Mutating a helical minibinder against a MarR-type protein

The target is an HTH marR-type domain-containing protein: MTSEDQRRDANGNKSADGSADGARRDEEAVSRFVERFAADMTEAGMQRTASRVFAALLSSDDASMTSAELSEQLRISPAAVSGAVRYLTQVSMVGRERDPGSRRDRYRLHHQLWYNTFAQRDSILTRWENTLRDGAETLGRDTPAGARVAETVEFFEFLQQELLALMDRWKDHQETRRAAEAGGGG

The starting binder has 68 residues: SSETAEFIEYLKKSIRLAEILLSFVEASLENNDDLSEEEREEEKAFIVRLRVMIMFAKGMVEYLEEQQ

In silico complex, binder last:
Amino acid sequence: MTSEDQRRDANGNKSADGSADGARRDEEAVSRFVERFAADMTEAGMQRTASRVFAALLSSDDASMTSAELSEQLRISPAAVSGAVRYLTQVSMVGRERDPGSRRDRYRLHHQLWYNTFAQRDSILTRWENTLRDGAETLGRDTPAGARVAETVEFFEFLQQELLALMDRWKDHQETRRAAEAGGGG
Amino acid sequence: SSETAEFIEYLKKSIRLAEILLSFVEASLENNDDLSEEEREEEKAFIVRLRVMIMFAKGMVEYLEEQQ
Repeated sequence: MTSEDQRRDANGNKSADGSADGARRDEEAVSRFVERFAADMTEAGMQRTASRVFAALLSSDDASMTSAELSEQLRISPAAVSGAVRYLTQVSMVGRERDPGSRRDRYRLHHQLWYNTFAQRDSILTRWENTLRDGAETLGRDTPAGARVAETVEFFEFLQQELLALMDRWKDHQETRRAAEAGGGG
Repeated sequence: SSETAEFIEYLKKSIRLAEILLSFVEASLENNDDLSEEEREEEKAFIVRLRVMIMFAKGMVEYLEEQQ
């Protein structure tokens, strides 16, 4: 019995099924997912067009697309894509890169998006700790208000440490699952 | 498994901590008159990212709990 050769990861929109109707149906199913997920992100506070671009990138095989591909898939103007990508870049969710041998830029989801939110240290957390610390001193640490602010600083420092530790525990969890899958497969 | 159950509980704790952080950033944006325009935009961007992360983490908890 001849096993089917594993197909290479191919460029484009190959369906796992490989059928002509399957390819069209897959596009509609992908479109429904993109719009549903984008609606959830918009409710979470992200700009709607940016949410749609993010969801499209998330659903692509390489987690990347050119501006033209985004415009075509989402049926929005190139100007709208440019605005959405600029927003996503500003919030550090998307990076710009250039395809080898191509003049077109691609936009890719950062593979360390969640880690970078906490691990690369945004100055917001440090500025906040300093602001609250100054507030506690201004109010007087032995007054009810000053004591509450001082306790808030301590909790905030604890929170910062725990969020950074979250990323380490996530890495450990992924490594454990990957090891179990590889060992189980042997 | 025991490790998956521990990870679920850790994730829930992290969600609660992130929601507390979110409330503080939102209060800062609302009440801190000393923020520069750049700092204000930075806080807005952080709020968006944090809200999206919380949404994802809650979805992951639901998924992992269903696998138990």

The site on the target is mostly helical, with aromatic residues such as Trp114, Phe118, Trp128 and Trp170 among aliphatic and polar neighbours. All structures and binding changes here are computed from predicted interfaces, not measured. The starting binder cannot be placed reliably on the target. Each mutant is made from, and compared with, the best design so far, called the parent.

1. F46Y with M60E appears beneficial to predicted binding. The binder now takes a defined position, with its second helix setting Tyr46 against the target's Thr117 and Asp122, and Glu60 against the target's Trp170. Tyrosine's hydroxyl may suit those polar neighbours, but either mutation could be responsible. This mutant becomes the parent.

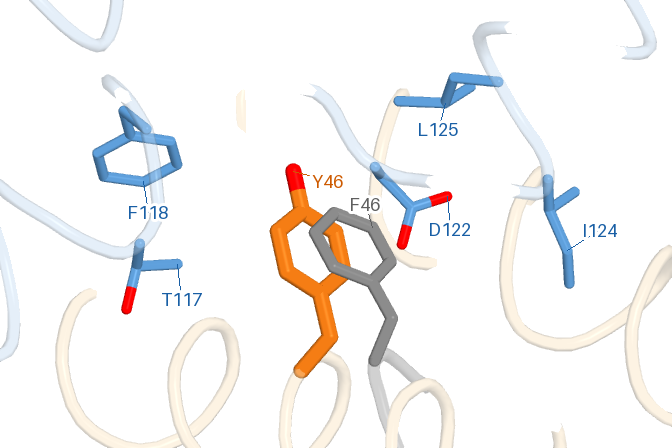
F46Y is shown with target Thr117, Asp122 and Ile124, the old side chain in gray, the new in orange and target residues in blue. Dashes in these pictures mark polar contacts in a single prediction; the text goes by what most predictions agree on, which may be fewer bonds.

2. F7H with V52Y yields a binder predicted to be about equivalent to the parent, which stays. In the first helix, His7 gives up Phe7's contacts with target Arg169 and His173. The pose shifts, and residue 52 leaves target Trp114 for a patch including Phe37 and Met93, hydrogen bonding to Ser51 there. Gains and losses may cancel.

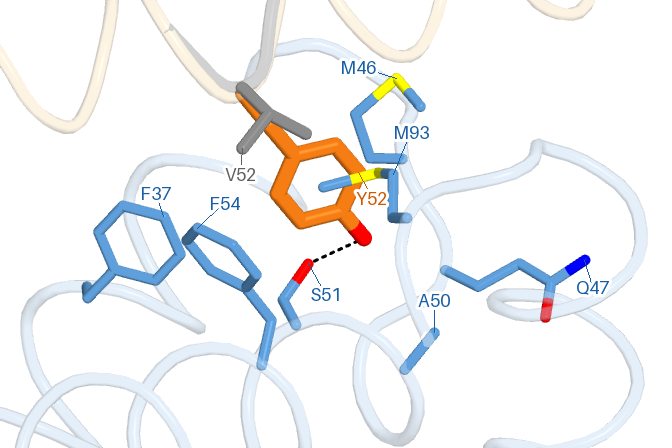
V52Y is shown with target Phe37, Ser51 and Met93, the old binder laid onto the new pose.

3. The F24I, E41K mutant is expected to associate less readily than the parent, and has no dependable placement. Binder Phe24 lies against target Leu125, Trp128 and Phe156 in the parent, while binder Glu41 has no lasting partner. I suspect the lost ring, though the charge reversal could contribute.

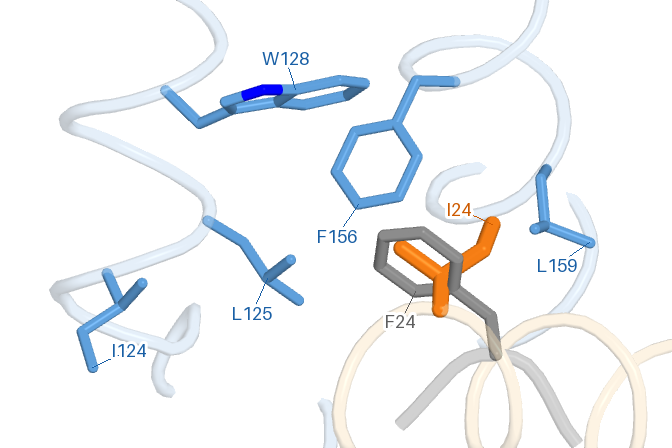
F24I is shown with target Leu125, Trp128 and Phe156.

4. With A57L and E60Y, the modelled complex is far tighter. Tyr60 keeps the contact with target Trp170, adds one with His173, and hydrogen bonds to the target's His173 and Arg177. Leu57 only grazes target Leu166. A ring with a polar tip plausibly suits this patch better than glutamate, although the mutations are not separated. Both are carried forward.

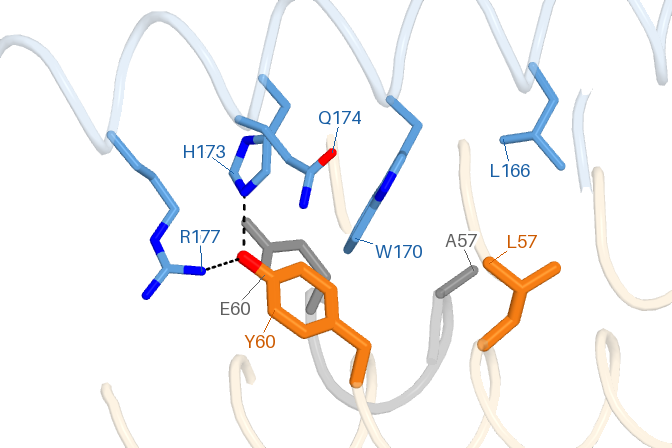
E60Y and A57L are shown with target Leu166, Trp170, His173 and Arg177.

5. F24L with M53L appears strongly detrimental to predicted binding. Leu24 still reaches target Phe156 but loses Leu125 and Trp128, while Leu53 meets target Trp114 and Phe118 as methionine does. The lost contacts suggest that leucine is too small at binder position 24, without excluding a cost at 53.

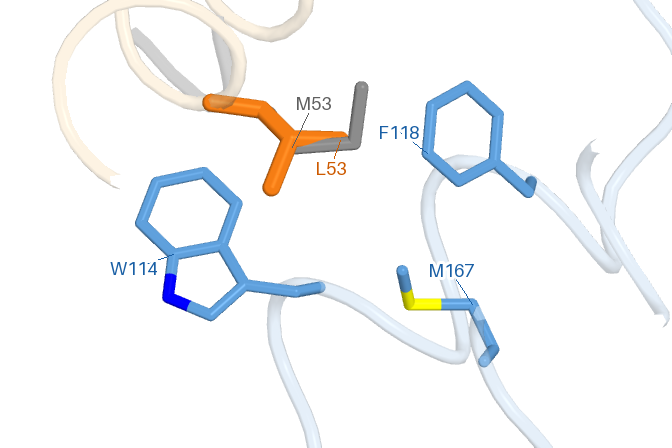
M53L is shown with target Trp114, Phe118 and Met167.

6. F7I with E43D yields a far looser binder in the prediction, with no settled pose. In the parent, Phe7 rests on target Arg169 and His173, and Glu43 hydrogen bonds to the backbone of target Ile124, despite the like charge of target Asp122 nearby. Aspartate may be too short for that bond, and isoleucine lacks a flat aromatic face.

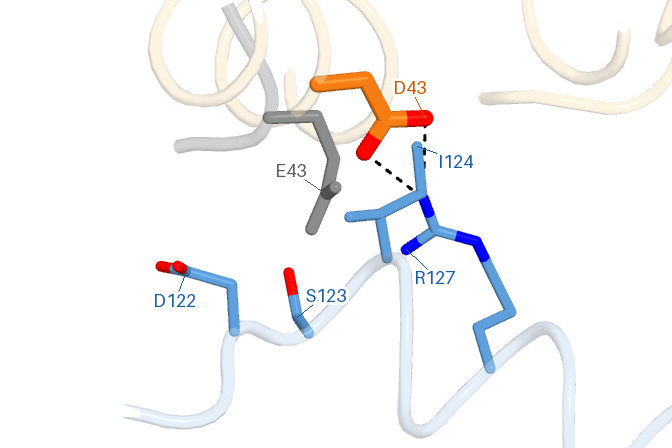
E43D is shown with target Asp122, Ile124 and Arg127.

7. The L29F, E41D mutant is expected to associate about as readily as the parent, and is not kept. Phe29 makes fuller contact with target Ile124 than leucine does, but binder Leu21 loses target Leu159. Binder residue 41 remains unengaged. Extra bulk at 29 seems to buy little.

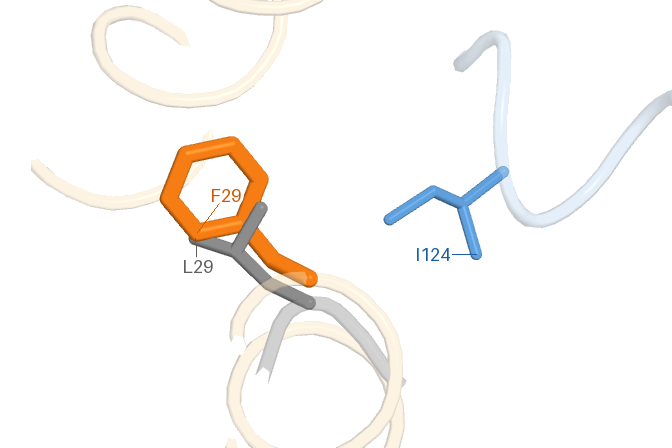
L29F is shown beside target Ile124.

8. With F7Y and E39Q, the modelled complex is far weaker, and its geometry becomes uncertain. Tyr7 adds a hydroxyl to a ring that sits against target Arg169 and His173 in the parent. Gln39 removes the charge behind a salt bridge to target Arg127. This mutant alone cannot tell us which matters.

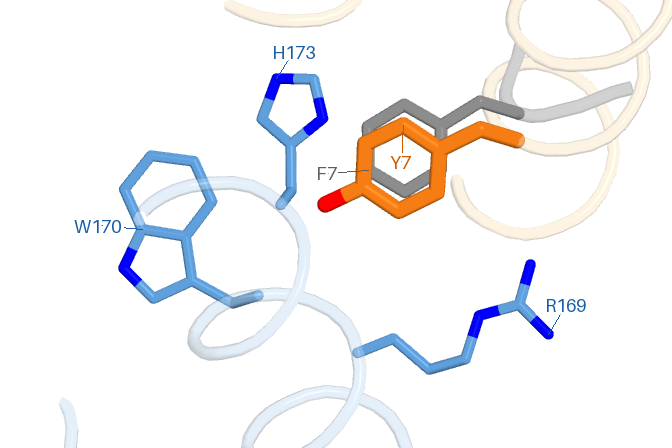
F7Y is shown with target Arg169, Trp170 and His173.

9. L11F with Y46K appears very harmful to predicted binding. Phe11 lies against target Leu166 and Trp170, where leucine only brushes Leu166. Lys46, however, merely skims the target from Gln120 to Ser123, giving up tyrosine's seat on Thr117 and Asp122. A flexible, charged chain probably replaces that ring poorly, though contacts also shift elsewhere.

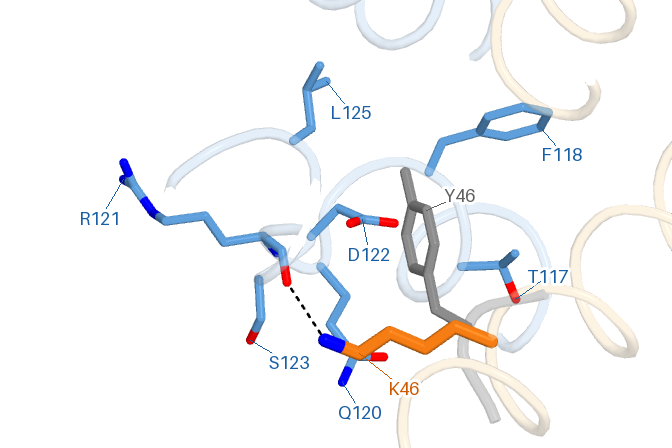
Y46K is shown with target Thr117, Gln120, Arg121, Asp122 and Ser123.

10. K13Y with E39Q yields a binder predicted to be tighter, and this becomes the parent. Tyr13 hydrogen bonds to target Glu162, which lysine scarcely reaches. The first helix gains contacts with target Phe155 and Trp128 while shedding some with target leucines. Gln39 loses the salt bridge to target Arg127, so that bridge looks dispensable, and F7Y becomes the likelier culprit in mutant 8.

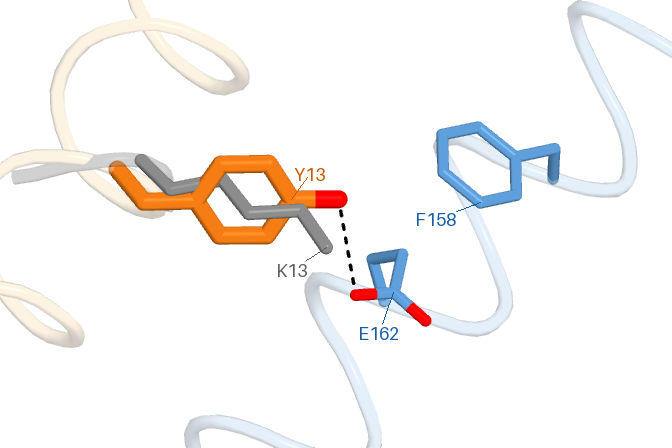
K13Y is shown with target Phe158 and Glu162.

11. The Y10M, R49Q mutant is expected to associate far less readily, and cannot be placed with confidence. In the parent, Tyr10 hydrogen bonds to the backbone of target Leu166, and Arg49 to target Thr117 and the backbone of Val91. Methionine has no hydroxyl and glutamine lacks arginine's reach, so each helix may lose an anchor.

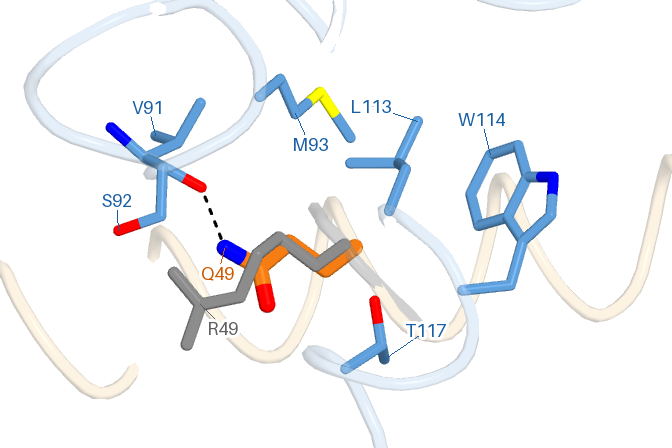
R49Q is shown with target Val91, Met93, Leu113 and Thr117.

12. With Y46E and Y60L, the computed complex is much weaker, and no clear pose survives. The parent's Tyr46 covers target Thr117 and Ile124, and its Tyr60 meets target Trp170 and hydrogen bonds to His173. Leucine cannot make that bond, and Glu46 may be repelled by target Asp122.

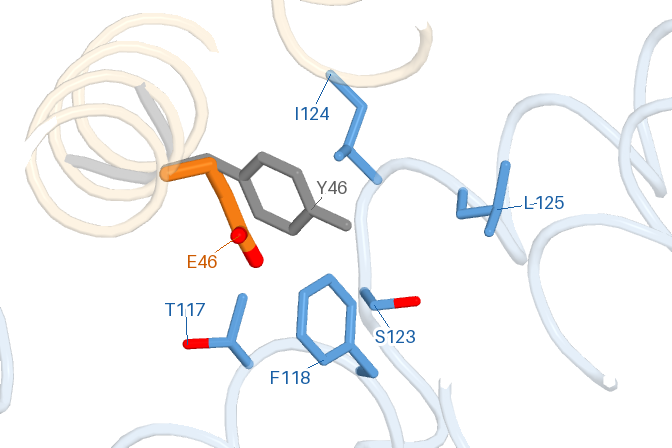
Y46E is shown with target Thr117, Phe118 and Ile124.

13. Y13L with E41Q appears severely detrimental to predicted binding. Leu13 loses the hydrogen bond to target Glu162 and finds no other partner, while binder residue 41 still has none. Among other shifts, binder Phe56 moves from target Trp170 to Phe37. The missing tyrosine is the more plausible cause, though it is not isolated.

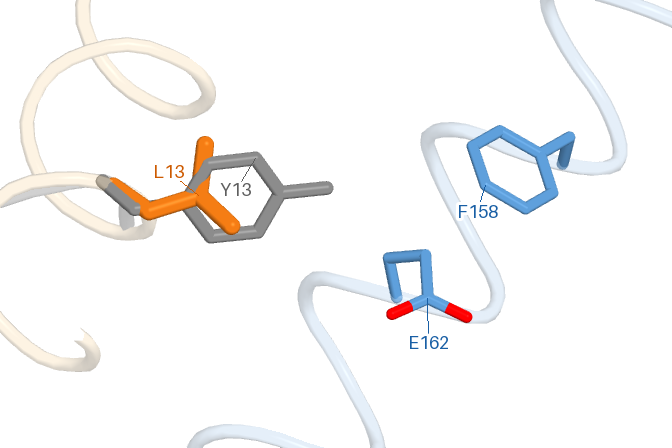
Y13L is shown with target Phe158 and Glu162.

14. M53F with F56M yields a tighter binder in the prediction. Phe53 keeps target Trp114 and Phe118 and extends to Leu166 and Met167, while residue 56 trades target Trp170 for Phe37 and Trp114. Binder Leu57 also settles against target Leu166. Moving the ring about one helical turn may fill this hydrophobic surface better. The pair is carried forward.

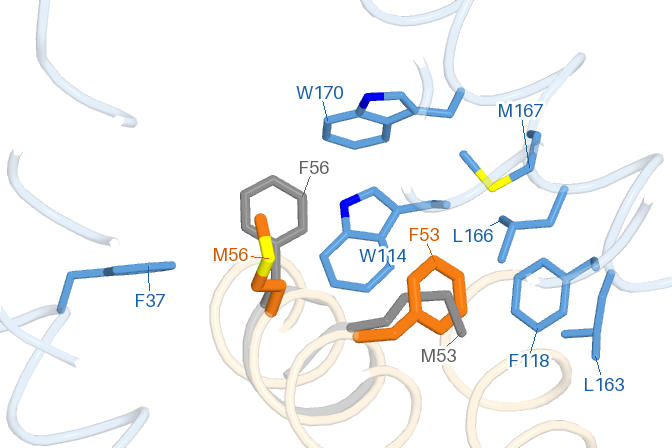
M53F and F56M are shown with target Phe37, Trp114, Phe118, Leu166 and Met167.

15. The F53L, M56F mutant is expected to associate less readily than the parent. Leu53 retains target Trp114, Phe118 and Met167 but misses Leu166, and Phe56 returns to target Trp170. The first helix also loses contacts with target aromatics. This supports the parent's pairing, again without separating the positions.

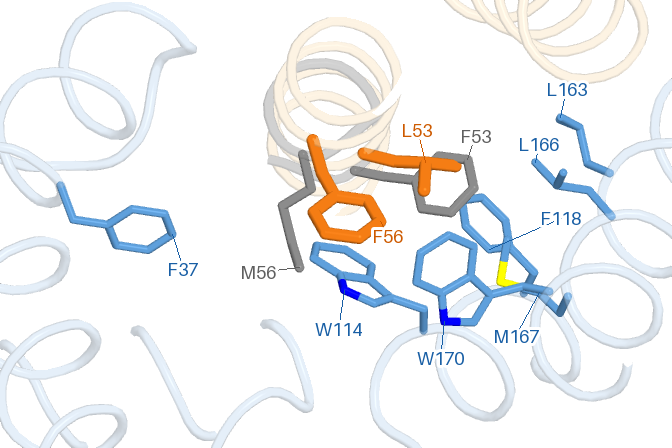
F53L and M56F are shown with target Trp114, Phe118, Leu166 and Trp170.

16. With F24D and M55H, the modelled complex is less tight. Asp24 keeps target Trp128 but loses Phe155 and Phe156. His55 contacts only target Asp40, whereas methionine also covers the target's Phe37, Met41 and Ala44. Both mutations bring polar groups to largely nonpolar surfaces, which probably explains the decline.

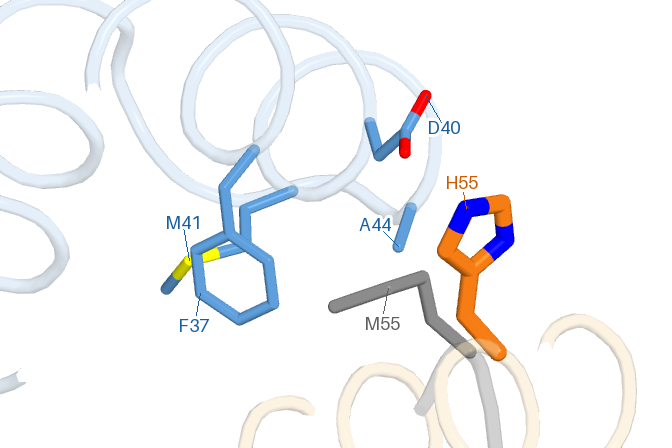
M55H is shown with target Phe37, Asp40, Met41 and Ala44.

17. Y10V with E42Q appears highly unfavorable for predicted binding. Val10 hardly reaches target Leu166 and Arg169 and loses tyrosine's hydrogen bond to the target backbone. Gln42 gives up a salt bridge to target Arg127, and contacts along the first helix rearrange. Either the shorter side chain or the lost charge could be costly.

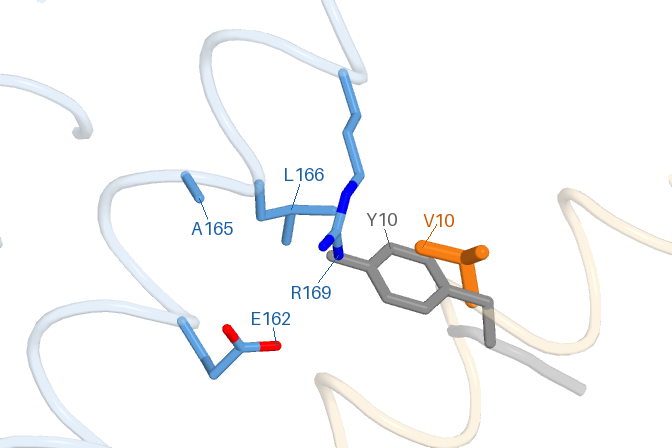
Y10V is shown with target Glu162, Ala165, Leu166 and Arg169.

18. Y10P with F53N yields a binder predicted to be far looser, with no trustworthy placement. Proline removes the ring that lies on target Leu166 and Arg169, and may distort the first helix. Asn53 offers a small polar amide where phenylalanine spans target Trp114, Phe118, Leu166 and Met167. Either could undo the interface.

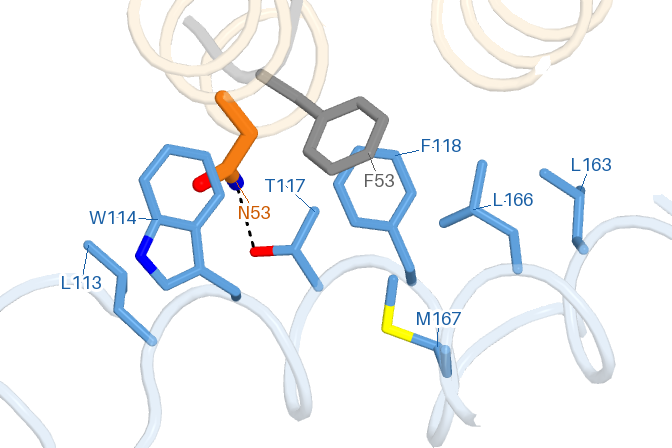
F53N is shown with target Trp114, Phe118, Leu166 and Met167.

The best design is mutant 14, which has a confidently modelled interface and is predicted to bind far better than the start. It carries K13Y, E39Q, F46Y, M53F, F56M, A57L and M60Y, giving this sequence: SSETAEFIEYLKYSIRLAEILLSFVEASLENNDDLSEEQREEEKAYIVRLRVFIMMLKGYVEYLEEQQ

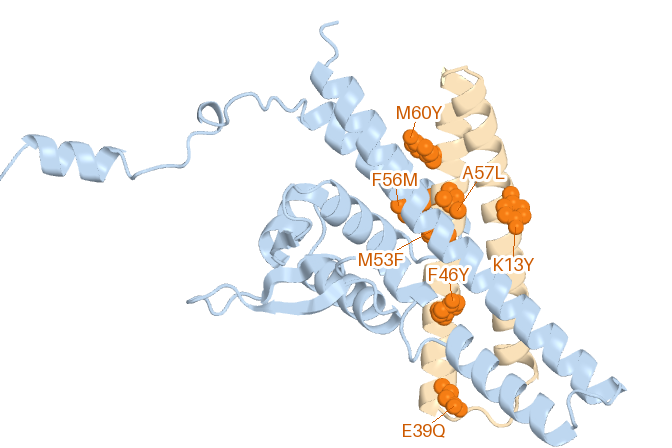
The whole final complex is shown with the target in pale blue, the binder in pale orange and side chains that differ from the start as orange spheres.

Since the mutations come in pairs, what this target wants at any single position is an inference. The predictions favor broad hydrophobic coverage from both helices. Binder Phe24 meets target Trp128, Phe155 and Phe156, and binder Phe53 spans target Trp114, Phe118, Leu166 and Met167. Flexible methionines at binder positions 55 and 56 cover the surface around target Phe37.

Around that core, the predictions favor long side chains that can hydrogen bond. These are binder Tyr10 and Tyr46 to the target backbone at Leu166 and Thr117 respectively, Tyr13 to target Glu162, Tyr60 to target His173 and Arg177, and Arg49 to target Val91 and Thr117. They also favor keeping the binder's Phe7, Glu43 and Glu42, the last paired with target Arg127, whereas the charge at binder position 39 can go.

The changes to avoid, by these predictions, are shrinking the interface rings to aliphatic side chains, putting polar groups in the hydrophobic core, placing a charge at binder position 46 and introducing proline into the first helix.